Biochemist: What surface does the binder cover on this ATP-dependent Clp protease proteolytic subunit from Actinidiaceae?

The target is MYLYEAIYSRGIIFLSGEIKAELANMLVGLMIYFGLKNPTDDNDMFMFISSPGGSIRHGTAIFDTMQTVTPRVHTVGLGLVASMAALILSGGEPTSRVALPHTRIMIHQPICTYMELFYNENLMQWNEMQKLRRQVVKMYMAKTGQVRRIVIKDLERDYFMSAIEAKNYGTFGIVDSVGSWQ

The starting minibinder is MSIREEAEEIIKRYNKFMDSDDDDDDEYMKEMSELIEATARLIQKILKVLQDIFDSGDDDDDDKEKMAALKEIMDDLLEILLKLAYRLIRR

Predicted starting complex, target first:
């Protein structure tokens, strides 16, 4: 954490690589730290996203923190932005969610390993996972304006999009602009 | 190409980009997007190197000088990236 403190004081953060506990804790901490340091809304944050996704719980923690902190969090997608990372990309400040022109965006429902489900199985863990999956559907609907049935259908498979297709996904898009777009 | 050479090329491209009379056309936006991607990737490369040096626990004078040089380069790149990012969202 402190190695990055002076460097990240500019409000630039990177969601790079798989979303695991360590990455999520670091990003949540940085966003909260920056918000507390600047209690007014005059300072912006930029999140650069290149990630295949990862844990649903850790991804939603990042997403929720973005909605809560005082600074506006702009999102910029580059390379591959997939799964929970695509959801986080869509969670950026309205009108300033951006995909660079060659960005590939993929959405699908979060995955829990089959053995992990059965080995740790109890009715409460299963029900909790289903609640999280329903929340992801609602989050996509809220950020993109896409209808529920289409979101559910698209999430049942690996649904790949170009940057332009992601901009046109639903009423509002996963992103608001493509870097080389007017 | 070394990190310093990559950074010098980015700084050169950035200065040329900021000095150009073109704005908001497709070529302009393409160059801005390419600069953003290159700058972001180099910053992450530097962060990886800095983390590896820090994790090694070797705190000799050569490592301290290397870390200081890398931090200075990354500081310049972060400033460039921030300016490009604000321009990208047209604030």
């Amino acid at each position: 954490m402190y190695l990055y403190e002076a460097i990240y004081s500019r409000g630039i953060i990177f969601l790079s690589g798989e979303i695991k506990a360590e990455l999520a804790n670091m990003l949540v901490g940085l966003m909260i730290y920056f918000g507390l340091k600047n209690p007014t809304d005059d300072n912006d944050m930029f999140m650069f996203i290149s990630s295949p996704g990862g844990s649903i719980r850790h991804g939603t923690a990042i997403f929720d923190t973005m909605q809560t902190v005082t600074p506006r969090v702009h999102t910029v997608g580059l390379g591959l932005v997939a799964s929970m990372a695509a959801l986080i990309l869509s969670g950026g400040e309205p009108t300033s969610r951006v995909a660079l022109p060659h960005t590939r965006i993929m959405i699908h429902q979060p995955i829990c390993t089959y053995m992990e489900l059965f080995y740790n199985e109890n009715l409460m863990q299963w029900n909790e996972m289903q609640k999280l999956r329903r929340q992801v559907v609602k989050m996509y609907m809220a950020k993109t304006g896409q209808v529920r049935r289409i979101v559910i259908k698209d999430l049942e498979r690996d649904y790949f999009m170009s940057a332009i297709e992601a901009k046109n996904y639903g009423t509002f898009g996963i992103v608001d602009s493509v870097g080389s777009w007017q | 190409m070394s990190i310093r050479e990559e950074a010098e090329e980015i700084i050169k491209r950035y200065n040329k980009f900021m000095d150009s009379d073109d704005d908001d056309d497709d070529e302009y936006m393409k160059e801005m997007s390419e600069l953003i991607e290159a700058t972001a990737r180099l910053i992450q490369k530097i962060l990886k190197v800095l983390q590896d040096i820090f994790d090694s626990g070797d705190d000799d004078d050569d490592d301290k000088e290397k870390m200081a040089a890398l931090k200075e380069i990354m500081d310049d790149l972060l400033e460039i990236l921030l300016k490009l990012a604000y321009r990208l969202i047209r604030r």

Structural biologist: Its second and third helices cover a largely hydrophobic patch of strands, bordered by a helix and loops. All structures and binding outcomes here are computed, not measured. Mutations are always in the binder, and the residues they contact are the target's. Each step is compared with the reference, the best design so far.

Biochemist: Take isoleucine in place of Glu37, which touches target Leu78, and arginine in place of Tyr86, which touches Asp44 and Phe46. Weaker or stronger?

Structural biologist: Much weaker, by prediction. Ile37 adds Leu100, but Arg86 loses Asp44, and binder Gln44 loses its hydrogen bond to Ser16. Either mutation could be responsible.

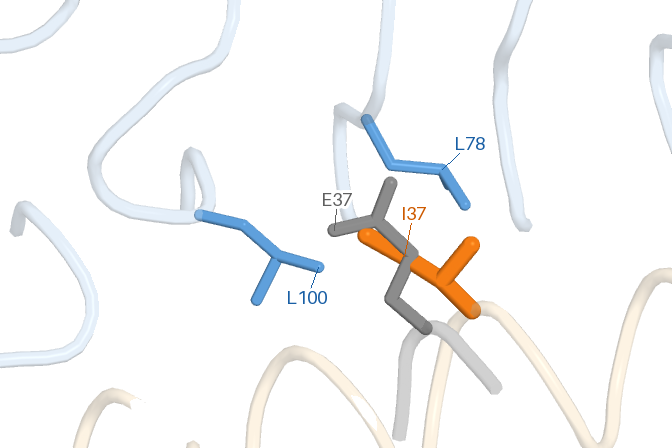
Isoleucine in place of Glu37 near target Leu78 and Leu100, with the old side chain gray, the new orange and target residues blue. Dashes in these pictures mark polar contacts in a single prediction; only those that persist from model to model count as bonds in the text.

Biochemist: Phe54 has no steady partner, while Leu81 rests against Ile12, Phe14 and Phe48. Could isoleucine in place of Phe54 and tyrosine in place of Leu81 boost binding?

Structural biologist: No, they likely reduce it sharply. No reliable binding arrangement emerges; tyrosine may fit that hydrophobic cluster poorly.

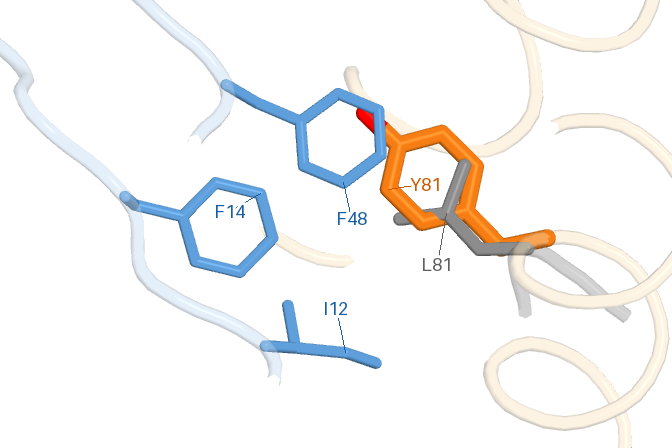
Tyrosine in place of Leu81, with target Ile12, Phe14 and Phe48.

Biochemist: Next come arginine in place of Asp25, a loop residue without steady contacts, and valine in place of Ile89, which meets Phe46, His74 and Ser96. Is binding more or less avid?

Structural biologist: Apparently neither; predicted binding is about level, so the reference stays. Arg25 finds no partner, and the smaller valine keeps isoleucine's.

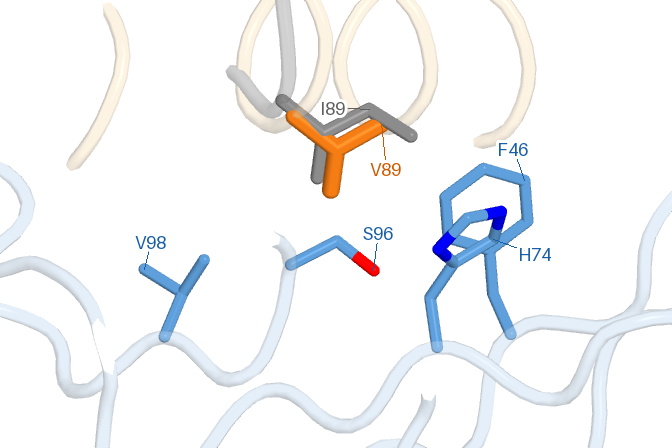
Valine in place of Ile89, with target Phe46, His74, Ser96 and Val98.

Biochemist: Consider leucine in place of Ala40, which grazes Phe14 and target Leu78; isoleucine in place of Leu82, against Ile12 and Phe46; alanine in place of Leu88, against Val76 and Val98; and lysine in place of the unengaged Arg91. Is affinity lost or gained?

Structural biologist: A large loss is predicted, with the binder's placement uncertain. Crowding at 40 or lost packing at 82 and 88 could contribute.

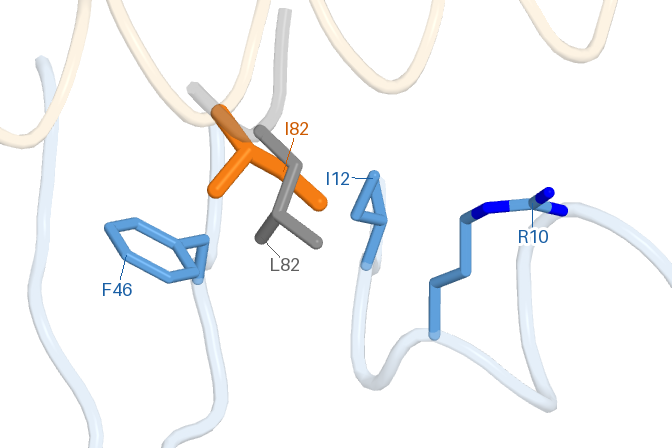
Isoleucine in place of Leu82, with target Arg10, Ile12 and Phe46.

Biochemist: How do leucine in place of Ala85, which faces Phe46, and tryptophan in place of Leu88, on Val76 and Val98, change binding?

Structural biologist: They erode predicted binding severely. Leu85 adds Phe48, and Trp88 trades Val76 for Gly179, but binder Gln51 loses its hydrogen bond to Tyr4. The bulk may shift the binder.

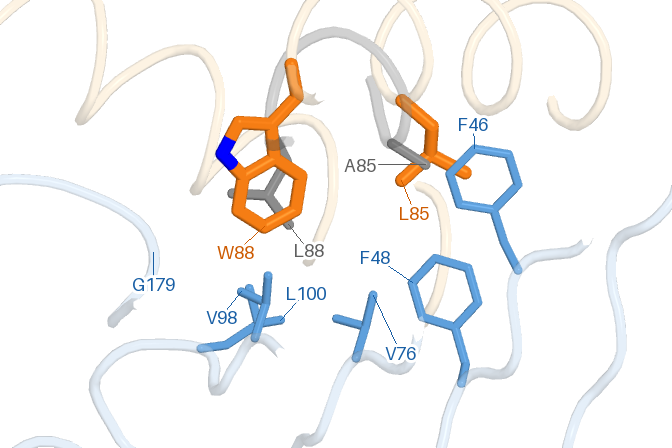
Leucine in place of Ala85 and tryptophan in place of Leu88, near target Phe46, Phe48, Val76 and Val98.

Biochemist: Weaker or stronger with phenylalanine in place of Ile89, beside Phe46, His74 and Ser96, and tryptophan in place of the free Arg91?

Structural biologist: Far weaker in the model. Phe89 adds Val76 and Val98, while Trp91 stays unengaged. The contacts don't explain the drop.

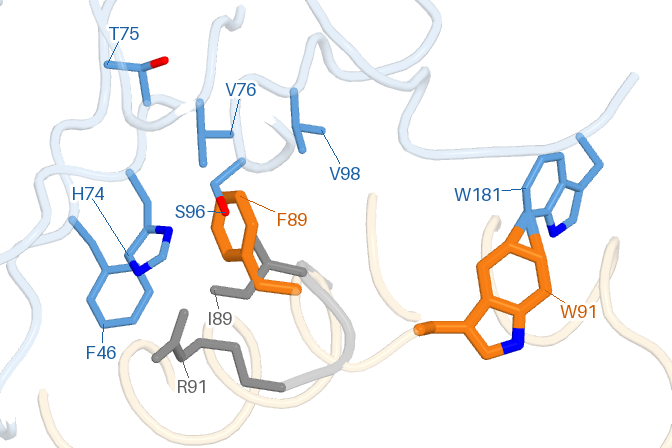
Phenylalanine in place of Ile89 and tryptophan in place of Arg91, with target Phe46, His74, Val98 and Trp181.

Biochemist: Could binding improve with asparagine in place of Asp75, which forms a salt bridge with Arg10, and tryptophan in place of Leu81, amid Ile12, Phe14 and Phe48?

Structural biologist: No, it likely falls steeply, and no convincing complex forms. Asparagine removes the charge, and tryptophan may overfill the cluster.

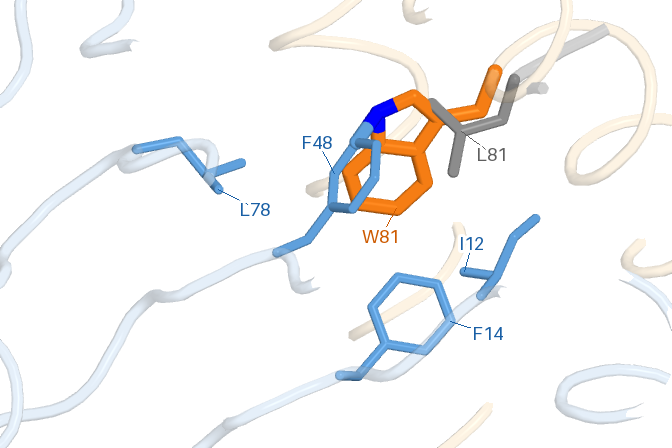
Tryptophan in place of Leu81, with target Ile12, Phe14, Phe48 and Leu78.

Biochemist: With isoleucine in place of Leu81, in that cluster, and valine in place of Ile89, by Phe46, His74 and Ser96, is binding more or less avid?

Structural biologist: Less avid, the prediction says. Val89 keeps its partners, but Ile81 retains only Phe48. Since Val89 was tolerated earlier, leucine's shape at 81 probably matters.

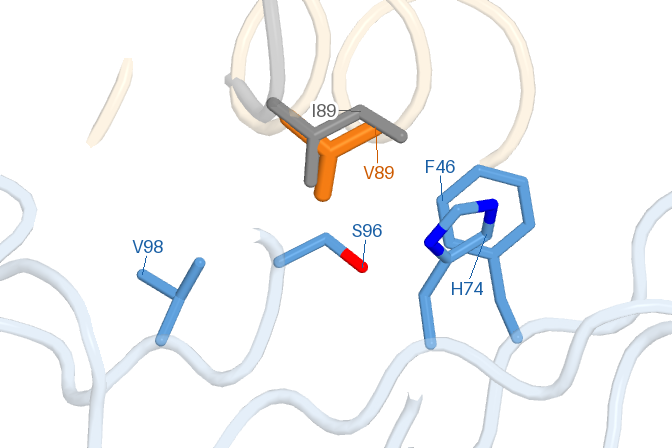
Valine in place of Ile89, with target Phe46, His74, Ser96 and Val98.

Biochemist: Now take glutamate in place of Asp26, which brushes Ser180; tyrosine in place of Arg41, which brushes Gly79; methionine in place of Leu50, without steady contacts; and glutamate in place of Gln51, hydrogen-bonded to Tyr4. Loss or gain?

Structural biologist: A predicted gain, and this becomes the reference. Met50 reaches Leu3 and Ile7, Tyr41 meets target Leu78, and Glu26 grazes Trp181. Glu51 keeps the hydrogen bond and also leans against Tyr4. Broader hydrophobic coverage may help, though no mutation is isolated.

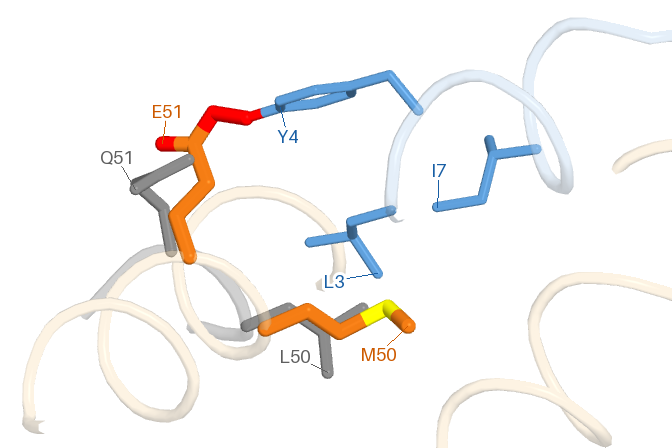
Glutamate in place of Gln51 and methionine in place of Leu50, with target Leu3, Tyr4 and Ile7.

Biochemist: What is the effect of valine in place of Glu26, near Trp181; aspartate in place of Glu37, on target Leu78; lysine in place of Gln44, touching Phe14 and bonded to Ser16; and alanine in place of Leu82, on Ile12 and Phe46?

Structural biologist: Modelled binding erodes greatly. Val26 disengages, Lys44 loses the hydrogen bond, and Asp37 and Ala82 make only faint contact, perhaps because they are too short.

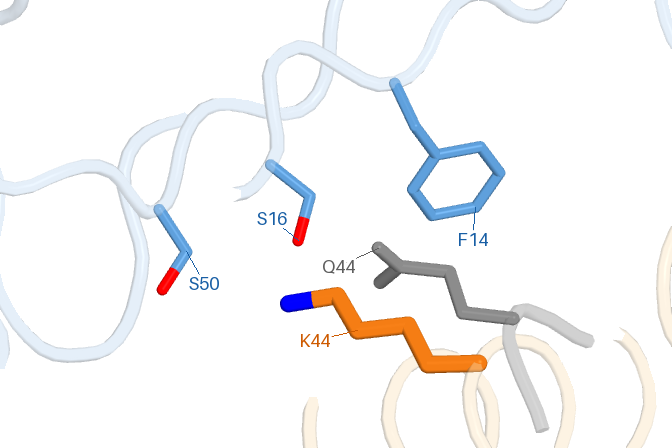
Lysine in place of Gln44, with target Phe14, Ser16 and Ser50.

Biochemist: Weaker or stronger with proline in place of Tyr41, on target Leu78, plus methionine in place of Leu82, aspartate in place of Ala85 and valine in place of Ile89, which all touch Phe46?

Structural biologist: Much weaker, as computed, with no dependable placement. Proline may disrupt the helix, and aspartate would put charge against a hydrophobic ring.

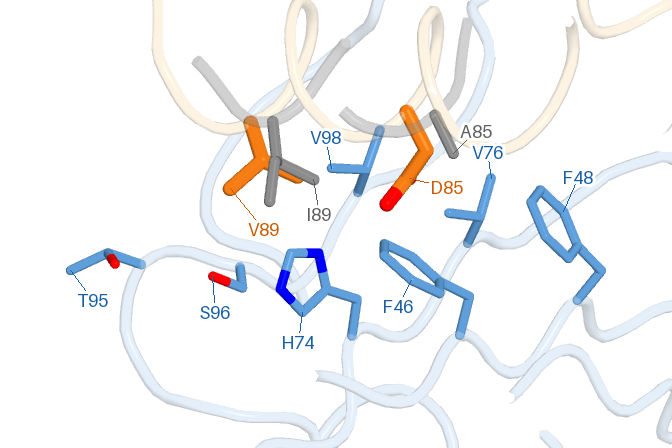
Valine in place of Ile89 and aspartate in place of Ala85, near target Phe46, Phe48 and His74.

Biochemist: Could asparagine in place of Ile43, on Phe14, and alanine in place of Leu82, on Ile12 and Phe46, boost binding?

Structural biologist: No, a large reduction is expected. Asn43 still meets Phe14, but Ala82 loses Phe46 and only skims Ile12. Both mutations remove hydrophobic surface, a plausible cause.

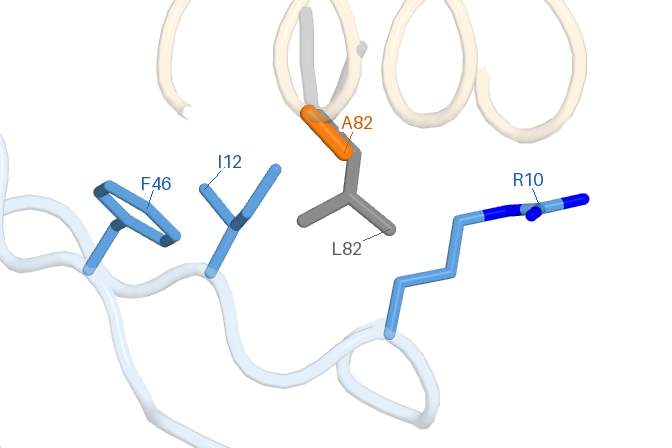
Alanine in place of Leu82, with target Arg10, Ile12 and Phe46.

Biochemist: Take tyrosine in place of Asp75, paired with Arg10; aspartate in place of binder Leu78, on Ile7 and Arg10; serine in place of Leu81, in the Phe14 cluster; and tyrosine in place of Leu88, on Val76 and Val98. More or less avid?

Structural biologist: Far less, it seems, and the model cannot place the binder reliably. Removing a salt bridge while making the core polar probably costs too much.

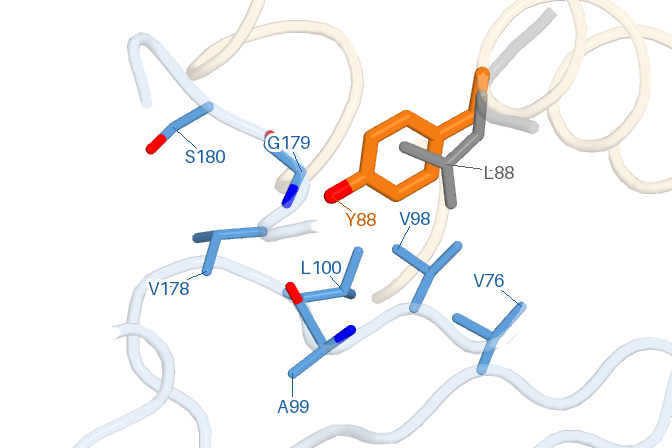
Tyrosine in place of Leu88, laid onto the earlier design's pose, near target Val76, Val98 and Leu100.

Biochemist: Is affinity lost or gained with valine in place of Ala40, grazing Phe14 and target Leu78, and alanine in place of binder Leu78, on Ile7 and Arg10?

Structural biologist: Gained, by prediction, making this the reference. Val40 settles against Phe14, Phe48 and target Leu78. Ala78 keeps its partners and adds Ala6, while binder Phe54 and Met67 reach Leu3. Filling one gap and trimming elsewhere may seat the helices better.

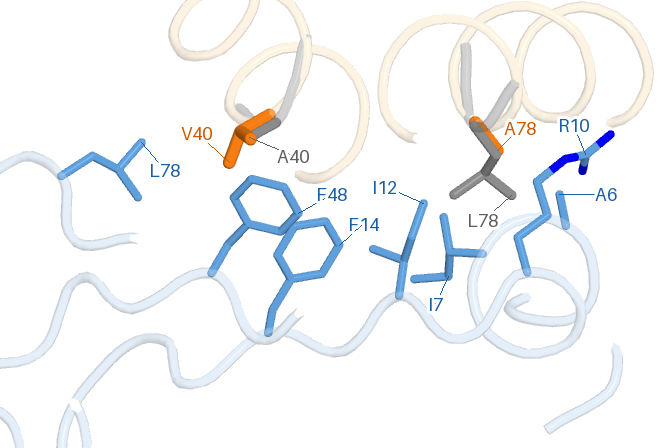
Valine in place of Ala40 and alanine in place of binder Leu78, near target Ala6, Ile7, Phe14 and Phe48.

Biochemist: How does binding change with isoleucine in place of Met29, along Gly179, Ser180 and Trp181; alanine in place of Glu51, bonded to Tyr4; threonine in place of Phe54, on Tyr2 and Leu3; and asparagine in place of Tyr86, on Asp44 and Phe46?

Structural biologist: It erodes in the model. Ile29 loses Trp181, Ala51 the hydrogen bond, and Asn86 Asp44, while Thr54 touches only Met1. Shorter side chains seem to leave the edges uncovered.

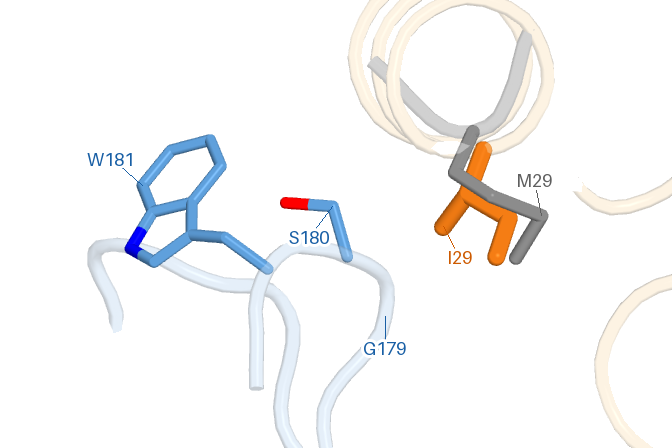
Isoleucine in place of Met29, with target Gly179, Ser180 and Trp181.

Biochemist: Weaker or stronger with aspartate in place of Glu51, bonded to Tyr4, and tyrosine in place of Met74, which brushes Ala6 and Ile7?

Structural biologist: Predicted weaker. Asp51 keeps the bond and Tyr74 gains one to Ile7's backbone, but binder Met50 leaves Leu3 and Leu47 shifts off Tyr4. That rearrangement may outweigh the new bond.

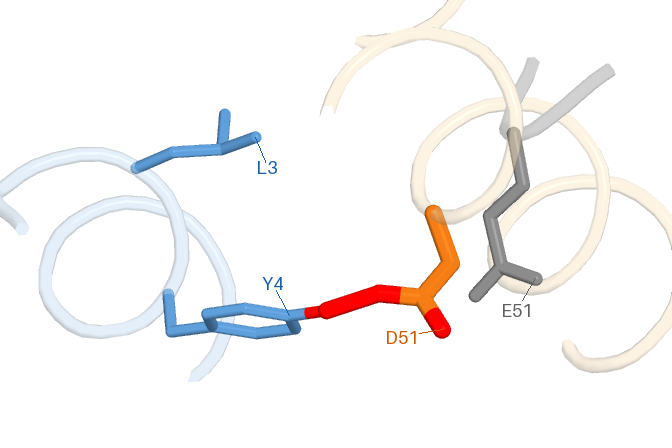
Aspartate in place of Glu51, with target Leu3 and Tyr4.

Biochemist: Could tyrosine in place of Ile43, on Ile7 and Phe14, and glutamine in place of Arg91, grazing Trp181, boost binding?

Structural biologist: No, they likely reduce it. Gln91 stays peripheral, Tyr43 loses Ile7, and binder Met50 and Met67 leave Leu3. Like asparagine earlier, tyrosine may suit this hydrophobic site less than isoleucine.

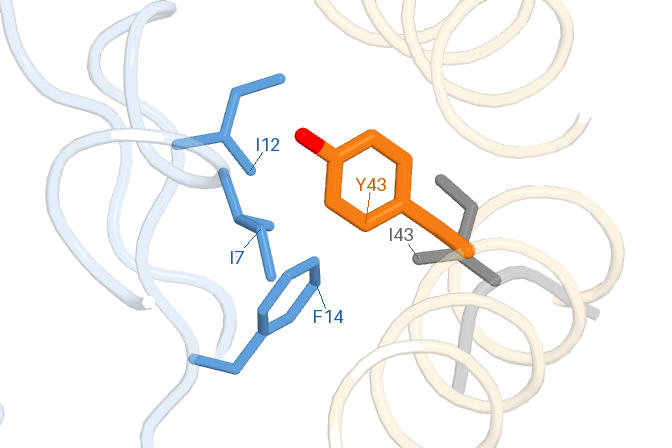
Tyrosine in place of Ile43, with target Ile7, Ile12 and Phe14.

Biochemist: Which design is best overall?

Structural biologist: The one carrying Glu26, Val40, Tyr41, Met50, Glu51 and Ala78. It is predicted to bind far better than the start, with a confidently modelled interface.

Its sequence is MSIREEAEEIIKRYNKFMDSDDDDDEEYMKEMSELIEATVYLIQKILKVMEDIFDSGDDDDDDKEKMAALKEIMDDLAEILLKLAYRLIRR

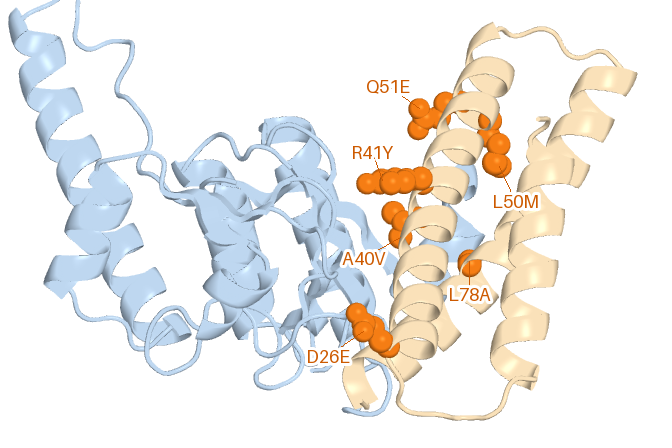
The final complex, with the target pale blue, the binder pale orange and side chains differing from the start as orange spheres.

Biochemist: What does this target want from a binder?

Structural biologist: The predictions favor closely fitted hydrophobic side chains: binder Val40, Ile43 and Leu81 around target Phe14; Leu82, a small Ala85, Tyr86 and isoleucine or valine at 89 around Phe46; and Leu88 over Val76 and Val98. Against the target helix, they favor a small Ala78, with Met50 and Phe54 covering Leu3. Polar anchors join binder Asp75 and Glu79 to Arg10, Gln44 to Ser16, and Glu51 to Tyr4. Most mutations came in groups, so individual preferences are inferred, but the predictions argue against replacing Leu81, shrinking Leu82, adding bulk at 85, 88 or 89, or putting charge on the hydrophobic strands.